Minibinder design against a DUF7691 domain-containing protein from Posidoniimonas

Target sequence: MSYVLTAYVVDIDALSKAVGSGDEQLVTRVIESAPEEFDEDDLDDDELSLAAALRELVMAGTQSAPESEDDAHQYGYALQSLCRCLGDELLPEMWAGVRWEAVEDCGLEELLTESGPPVPLPENDDFPSIGHLKRGEIDKAIAAARKRLTKTVDEDIEDLLDEYIDWLEAGRTAHLDMVFFYA

Starting binder: GDLERFEKLMRRWREQFLEKYEEFARHGRKNRRHFRRYARRIARYFRLYAQRDGSYKPPVQEAIEEFREMFRQ

Co-folded model of the target and the binder:
């Protein structure tokens, strides 16, 4: 099964301040910047909408448990929308649909399974998988990706690593952090 | 990217889309919701690619129509 890896160059401290800030104007700005992502006309009455999850994240933070396990994943997607608005979205091309095996072959499994979201979220055992790098960790990540690039003979893995390195260099040049979503 | 790279990318997406459709359709409502969100995000990314480079526009429109056709089923 294939999913999209998306990267954001963002100030994690700014993200942390936005969560639980009570900033209603931010909620509106996030939704209006990409309204098609919030058009969920296929929801049942008891399902948490993405817009409602975003509002809860910004207004109250993440201390409440969701009423349903199916709703827990919405906070991850809401965080992704917040990253898009507060940071710079790095548009995926090669990473716009990869199997987990490719994630492993690129050496990104620890990023997506262990670093987790840069802010607390309700527990979620489903999508999105979230990882982050603080700005001080970016040089090590570049070195590791370049080393792996010298060892692979798979052209698709080379293209993936090249794009990932370009993303890391964008974060390094901006002197910012990075947040990643696999979904 | 050139047109050849974009066509390779589009072929990958068509193959992946069919696989996801079959898998998510079998596994209940939660997985269908994930699939629909995935499809909306991919459609957004295709539009953004077309905005960056007008030479991609016909293949992007073709992919969007193909995704829409699959969703009607």
């Amino acid at each position: 099964m294939s999913y999209v890896l998306t990267a954001y160059v963002v100030d994690i401290d700014a993200l942390s301040k936005a969560v639980g800030s009570g900033d209603e104007q931010l909620v509106t700005r996030v939704i209006e910047s990409a309204p098609e992502e919030f058009d969920e006309d296929d929801l049942d009455d008891d399902e948490l909408s993405l817009a409602a999850a975003l509002r809860e994240l910004v207004m109250a933070g993440t201390q409440s448990a969701p009423e349903s396990e199916d709703d827990a994943h919405q906070y991850g997607y809401a965080l992704q929308s917040l990253c898009r608005c507060l940071g710079d979205e790095l548009l995926p091309e090669m990473w716009a649909g990869v199997r987990w095996e490719a994630v492993e072959d690129c050496g990104l499994e620890e990023l997506l399974t262990e670093s987790g979201p840069p802010v607390p979220l309700p527990e979620n055992d489903d999508f999105p998988s979230i990882g982050h790098l603080k700005r001080g960790e970016i040089d090590k990540a570049i070195a590791a990706a370049r080393k792996r690039l010298t060892k692979t003979v798979d052209e698709d893995i080379e293209d993936l690593l090249d794009e990932y390195i370009d993303w890391l260099e964008a974060g390094r040049t901006a002197h910012l952090d990075m947040v990643f979503f696999y979904a | 990217g050139d047109l050849e790279r974009f066509e390779k990318l589009m072929r990958r997406w068509r193959e992946q889309f069919l696989e996801k459709y079959e898998e998510f359709a079998r596994h209940g409502r939660k997985n269908r919701r994930h699939f629909r969100r995935y499809a909306r995000r991919i459609a957004r990314y295709f539009r953004l690619y077309a905005q960056r480079d007008g030479s991609y526009k016909p293949p992007v429109q073709e992919a969007i129509e193909e995704f829409r056709e699959m969703f009607r089923q």

All structures and outcomes here are computed, not measured, with each change judged from a predicted interface.

1. Is the binder's G1M+Q16V+E23F variant predicted to strengthen or weaken binding? Result: Predicted to weaken it, so the starting design remains the running best. In helix 1, Q16 lies against target S2 and G97, and E23 against target M1, while G1 has no steady partner. Two polar side chains become hydrophobic, but the candidate cannot be placed reliably, so the cause is unclear.

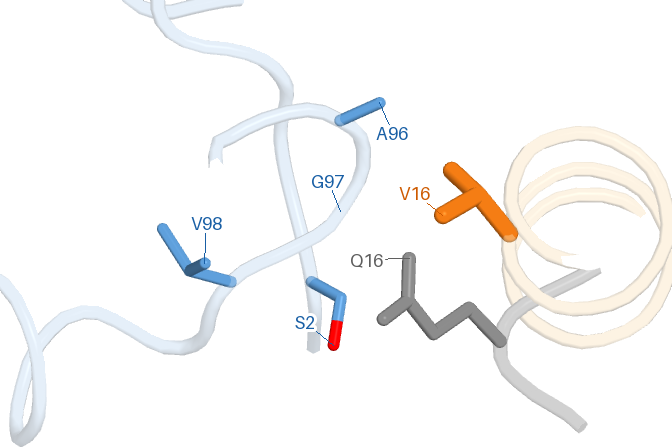
Q16V near target S2, A96, G97 and V98, with the old side chain gray, the new one orange and target residues blue. Each close-up shows one of several predicted models, with close polar atoms joined by dashes; the description keeps to bonds found in a majority of the models.

2. Does L9K+K30N+R37M leave predicted binding intact? Result: No, it impairs it. Binder L9 rests against target E93, and K30 has no regular contact. In helix 2, R37 hydrogen-bonds to target Q74 and leans on Y77. Methionine cannot donate that bond, a possible cost, though the new complex is too uncertain to confirm it.

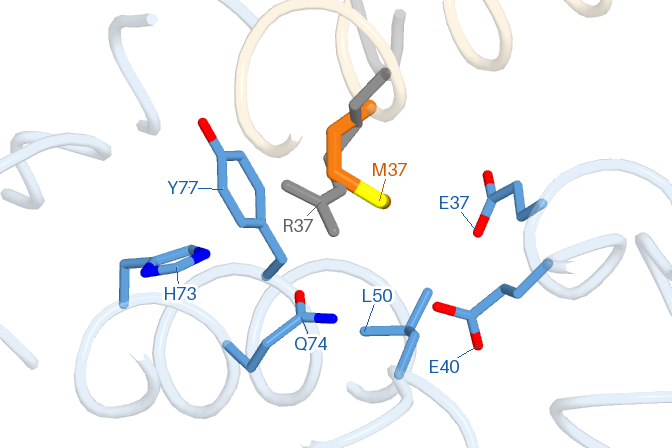
R37M near target E40, H73, Q74 and Y77.

3. Does K20R+R37Q+L48A help or harm predicted binding? Result: It helps, and becomes the running best. In helix 1, R20 keeps the contact with target Y3 and hydrogen-bonds to the backbone of A183 instead of S2. In helix 2, Q37 preserves the bond to target Q74 and the contact with Y77, so these need no positive charge. The smaller A48 still reaches target L91. No single replacement can be credited.

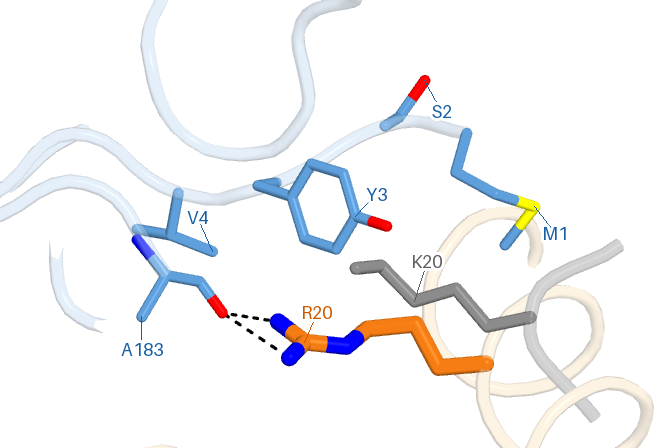
K20R near target S2, Y3 and A183.

4. Is G1M+E15R+R29K expected to bind more tightly or more loosely than the running best? Result: More loosely. The binder's new M1 touches target E93, and position 15 finds no steady partner before or after. In helix 2, R29 forms salt bridges with target D44 and D46, whereas K29 keeps only the first. Arginine's broad charged tip may suit this acidic loop better.

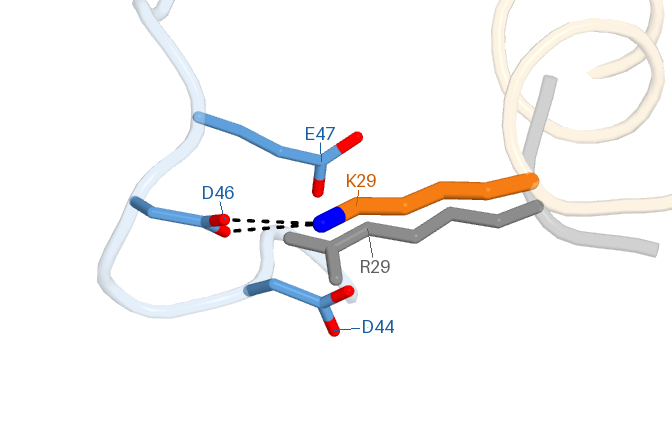
R29K near target D44, D46 and E47.

5. Is R20K+H34N+Y49R predicted to strengthen or weaken binding? Result: Predicted to weaken it greatly. Binder H34 nestles among target H73, Y77, D126 and F127, hydrogen-bonding to Y77 and D126. Further along helix 2, Y49 covers target L91 and bonds to the P92 backbone. Both rings go, as does the arginine that reaches target A183. A charge beside L91 may be unwelcome, but no dependable pose emerges to show this.

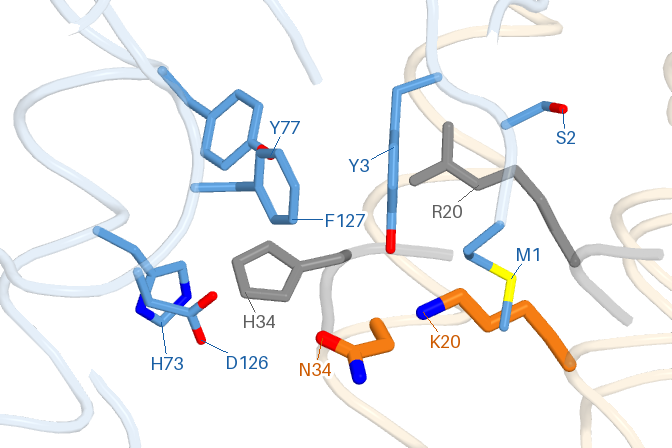
H34N and R20K near target S2, Y3, H73, Y77 and D126.

6. Does H34F+Q37S+R41A leave predicted binding intact? Result: No, it impairs it severely. Phenylalanine keeps a ring at binder position 34 but cannot hydrogen-bond to target Y77 or D126. Serine may be too short to reach target Q74, and alanine removes an arginine that only grazes target Y77, Q80 and A183. The placement is uncertain, so these remain inferences.

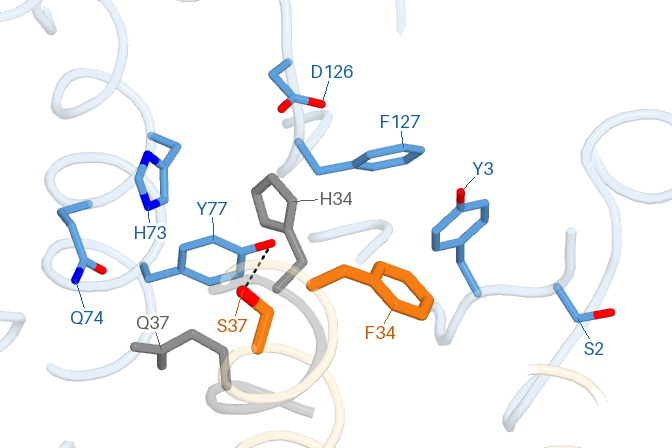
H34F and Q37S near target H73, Q74, Y77 and D126.

7. Does W13F+H34R+Y45M help or harm predicted binding? Result: It helps, and all three carry into the new running best. Binder R34 gives up histidine's ring contacts for a salt bridge with target D126 and a hydrogen bond to the D70 backbone. F13 keeps target A96 but loses V4, and M45 keeps target P92 but loses the tyrosine's bond to T6 and contacts with E89 and L91. The new charge pair may outweigh these losses, though it is not tested alone.

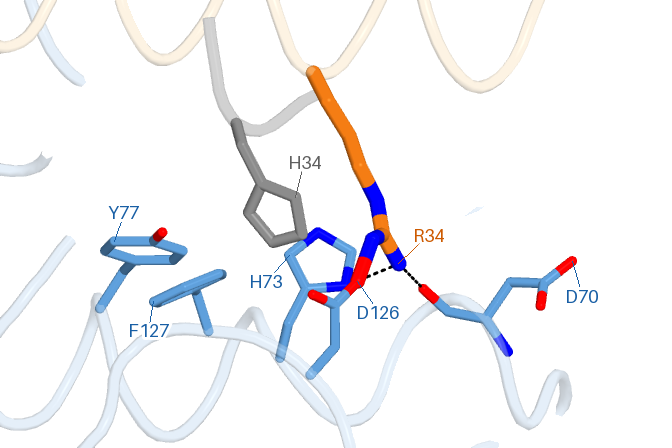
H34R near target D70, H73, Y77 and D126.

8. Is Q16E+R29K+A48L expected to bind more tightly or more loosely than the running best? Result: Far more loosely. Binder R29 now pairs with target D44 and E47 and bonds to the D42 backbone, a network lysine may struggle to match. E16 puts a negative charge where glutamine touches target S2, and L48 restores bulk beside target L91. Without a trustworthy pose, their effects cannot be separated.

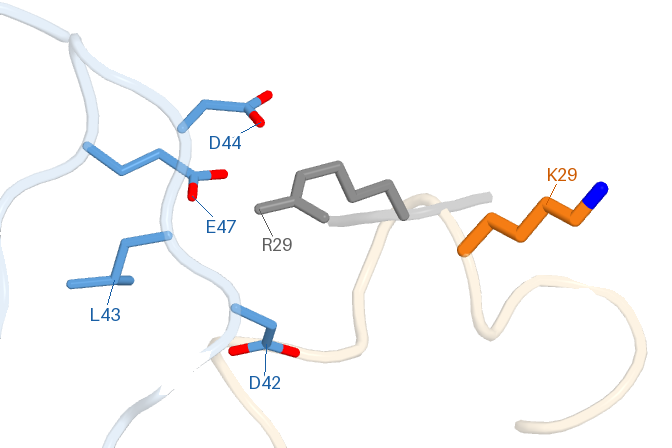
R29K, laid onto the earlier design's pose, near target D42, D44 and E47.

9. Is R29I+R33T+R44E predicted to strengthen or weaken binding? Result: Predicted to weaken it sharply. Three helix 2 arginines lose their salt bridges: R29 with target D44 and E47, R33 with target E40, E47 and D71, and R44 with target E37 and E89. The binder shifts, leaving I29 against target E47, T33 bonded to target Q74, and E44 near the like-charged target E89. Lost charge complementarity is the likely explanation.

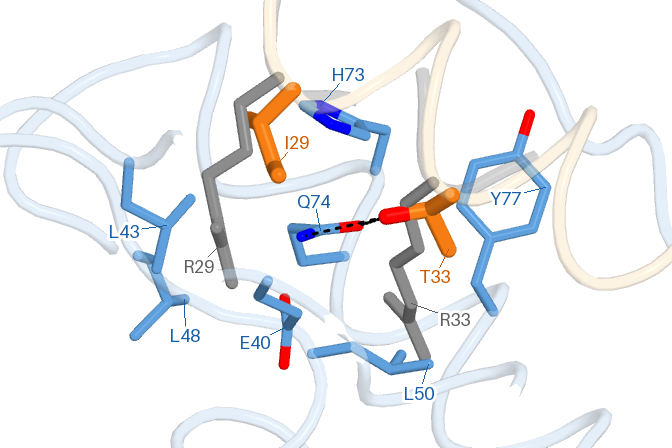
R33T and R29I, with the old binder laid onto the new pose, near target E40, L43, L50, Q74 and Y77.

10. Does R12A+F24H+R44L leave predicted binding intact? Result: No, it is badly impaired. In helix 1, R12 hydrogen-bonds to the backbone of target E93 and M94, which an alanine side chain cannot do. Leucine at 44 cannot pair with target E37 or E89, while binder F24 has no steady contact to lose. Either arginine could matter, but the new arrangement is unresolved.

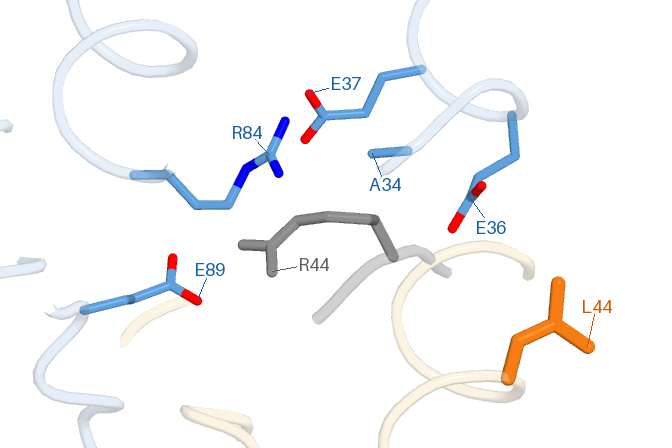
R44L, laid onto the earlier design's pose, near target E36, E37, R84 and E89.

11. Does R29K+I42K+R44H help or harm predicted binding? Result: It harms it greatly. Binder R29 and R44 both face acidic target residues, and histidine is shorter than arginine and mostly uncharged. Binder I42 has no steady target contact, so lysine there might instead disturb the binder's own fold. The prediction settles on no reliable complex to test either idea.

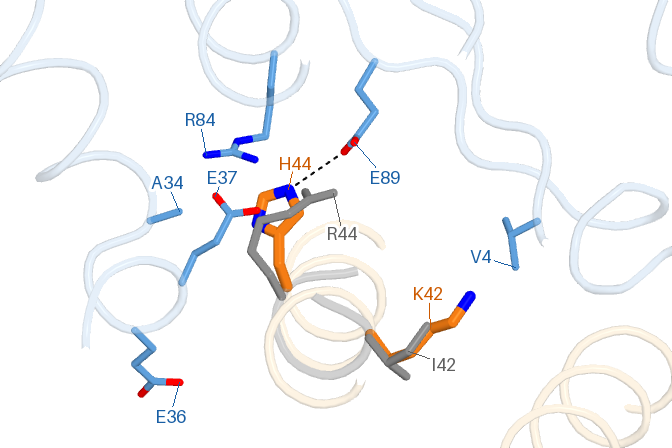
R44H and I42K near target V4, E37, R84 and E89.

12. Is E23D+F24L+R34Q expected to bind more tightly or more loosely than the running best? Result: Much more loosely. Glutamine at binder position 34 lacks the charge for the salt bridge with target D126, a plausible cost. D23 shortens a side chain that meets target M1, and L24 replaces a ring with no lasting target contact. Where this candidate sits is unclear.

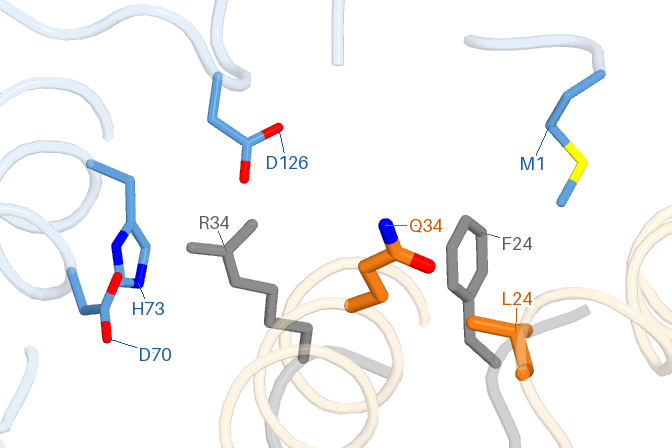
R34Q and F24L near target M1, D70, H73 and D126.

13. Is G1M+Q16V+P59A predicted to strengthen or weaken binding? Result: Predicted to strengthen it, making this the running best. Binder M1 gains a contact with target E93, V16 only brushes target S2, V4 and G97, and position 59 in helix 3 still has no steady partner. Elsewhere, binder R12, Y38 and R41 gain hydrogen bonds to target A96, A183 and Q80 respectively, while other bonds are lost. Alanine may steady helix 3, but the contacts give no clear explanation. G1M+Q16V also appears in candidate 1, so its company or background evidently matters.

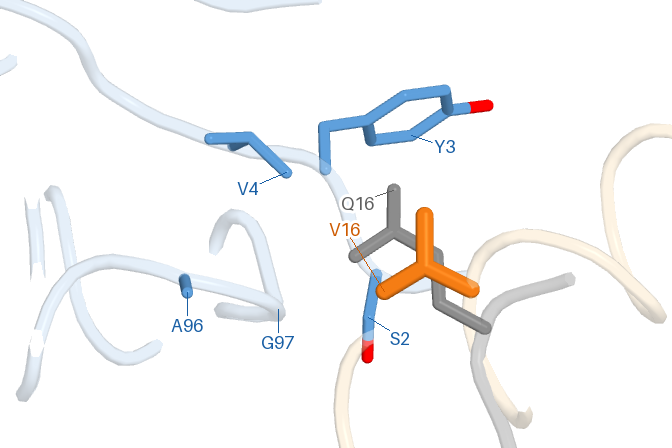
Q16V near target S2, V4 and G97.

14. Does E23F+R36N+D53N leave predicted binding intact? Result: No, it falls steeply. In helix 2, N36 offers target D42 a hydrogen bond in place of the arginine's salt bridge, probably a poor trade. F23 settles against target M1, where glutamate only skimmed target Y3, and loop position 53 remains without a partner. Binder Y38 also loses its bond to target A183.

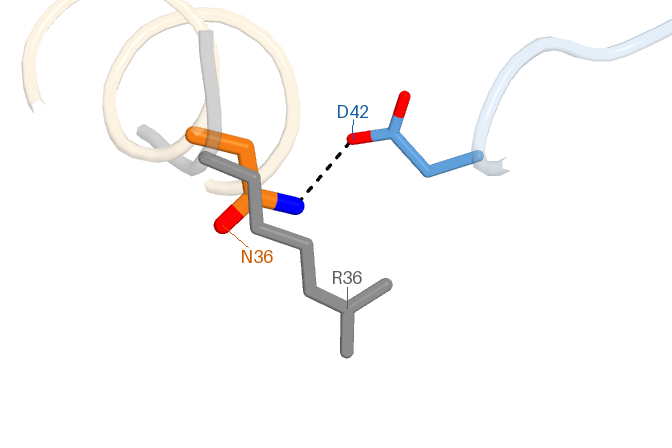
R36N near target D42.

15. Does E15R+E23F+R44H help or harm predicted binding? Result: It harms it considerably. Binder R15 gains hydrogen bonds to target S2 and the G97 backbone, and F23 again meets target M1. H44, however, replaces the salt bridges to target E37 and E89 with a hydrogen bond to E89. The helix 1 contacts apparently do not compensate, and F23 may itself be a liability.

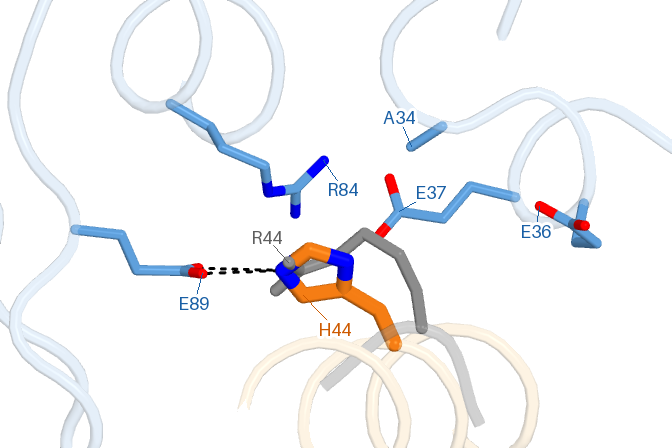
R44H near target E37, R84 and E89.

16. Is R20K+R34K+R44S expected to bind more tightly or more loosely than the running best? Result: Far more loosely. Binder K34 keeps arginine's contact with target H73 and salt bridge with D126. K20 keeps a bond to the target S2 backbone but loses Y3. S44 merely touches target E37 and forms neither of the former salt bridges. That makes it the leading suspect, even though binder R41 now pairs with E37.

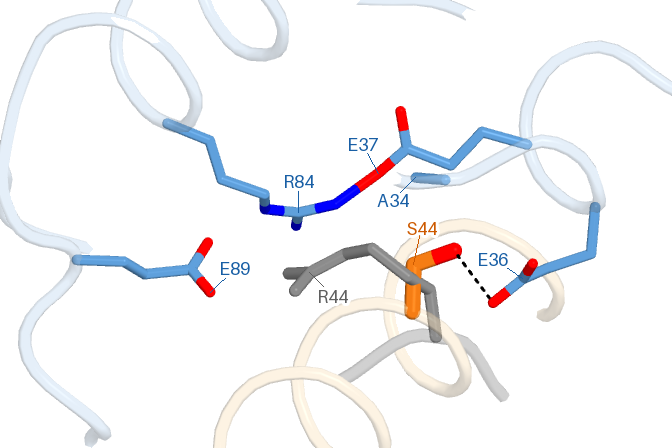
R44S near target E37, R84 and E89.

17. Is R29K+R44H+M45L predicted to strengthen or weaken binding? Result: Predicted to weaken it markedly. Binder K29 loses the salt bridge to target D44, and H44 again makes a hydrogen bond to target E89 instead of salt bridges. L45 keeps target P92 but misses L91, which methionine now reaches. All three new side chains are shorter, and lost reach may contribute.

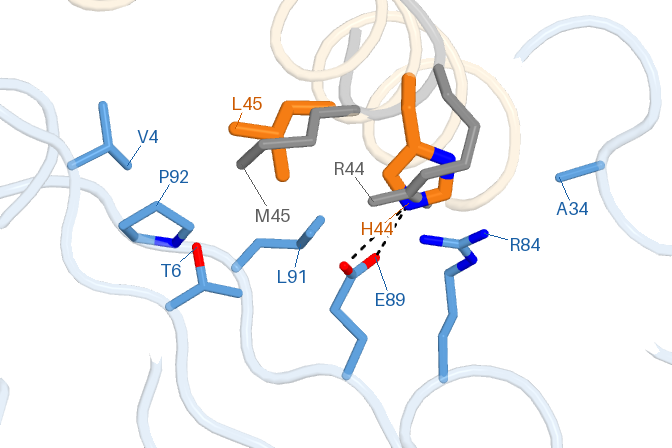
R44H and M45L near target R84, E89, L91 and P92.

18. Does R29K+R36N+R44H leave predicted binding intact? Result: No, it is heavily impaired. These helix 2 arginines pair with target D44 (R29), D42 (R36), and E37 and E89 (R44). No convincing pose is found, but the outcome fits the earlier setbacks involving each replacement.

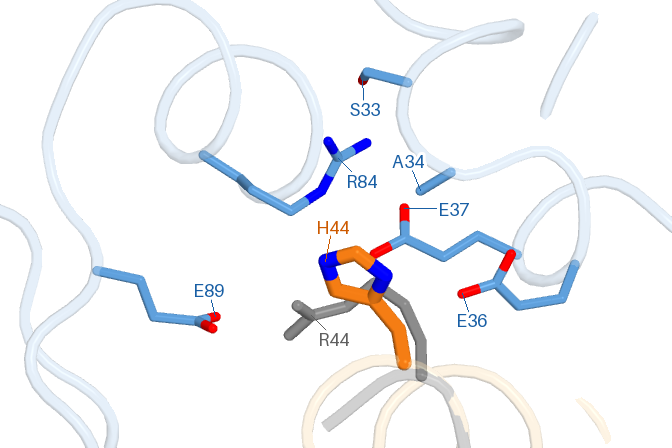
R44H near target E36, E37, R84 and E89.

The overall best is candidate 13, predicted to bind far better than the start, with a confidently modelled interface. It carries G1M+W13F+Q16V+K20R+H34R+R37Q+Y45M+L48A+P59A.

Final binder: MDLERFEKLMRRFREVFLERYEEFARHGRKNRRRFRQYARRIARMFRAYAQRDGSYKPAVQEAIEEFREMFRQ

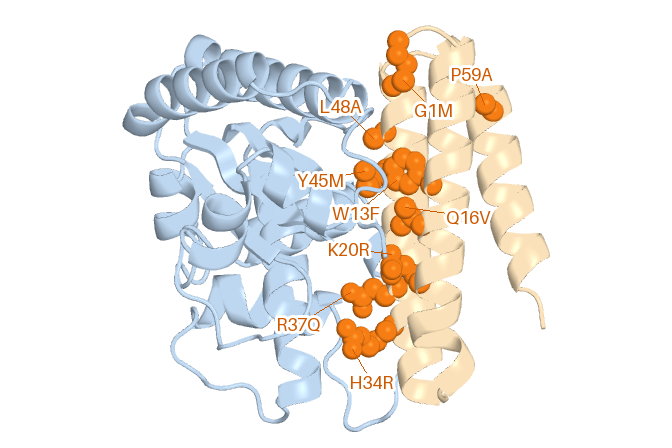
The final complex, with the target pale blue, the binder pale orange and side chains that differ from the start as orange spheres.

Against this target, the predictions favor a helix 2 rich in arginine, facing the acidic surface. Binder R29 pairs with target D44, R33 with E40 and E47, R34 with D126, R36 with D42, and R44 with E37 and E89. The case is strongest for R44: despite the nearby like charge of target R84, every candidate replacing it fares far worse. Every candidate with R29K also loses ground, so charge alone may not suffice.

Beside these charges, the predictions favor hydrogen-bonding side chains: binder Q37 for target Q74, Y38 for the A183 backbone and R41 for Q80. Target L91 and P92 suit the uncharged binder residues M45, A48 and Y49. On helix 1, binder F13 covers target V4 and A96, while R12 and R20 bond to the target backbone, at E93, M94 and A96 and at S2 respectively.

The predictions disfavor candidates that shorten, neutralize or reverse the interface arginines at 29, 33, 34, 36 and 44, as well as those with phenylalanine at 23. Because replacements always come in groups, each single-position preference remains an inference.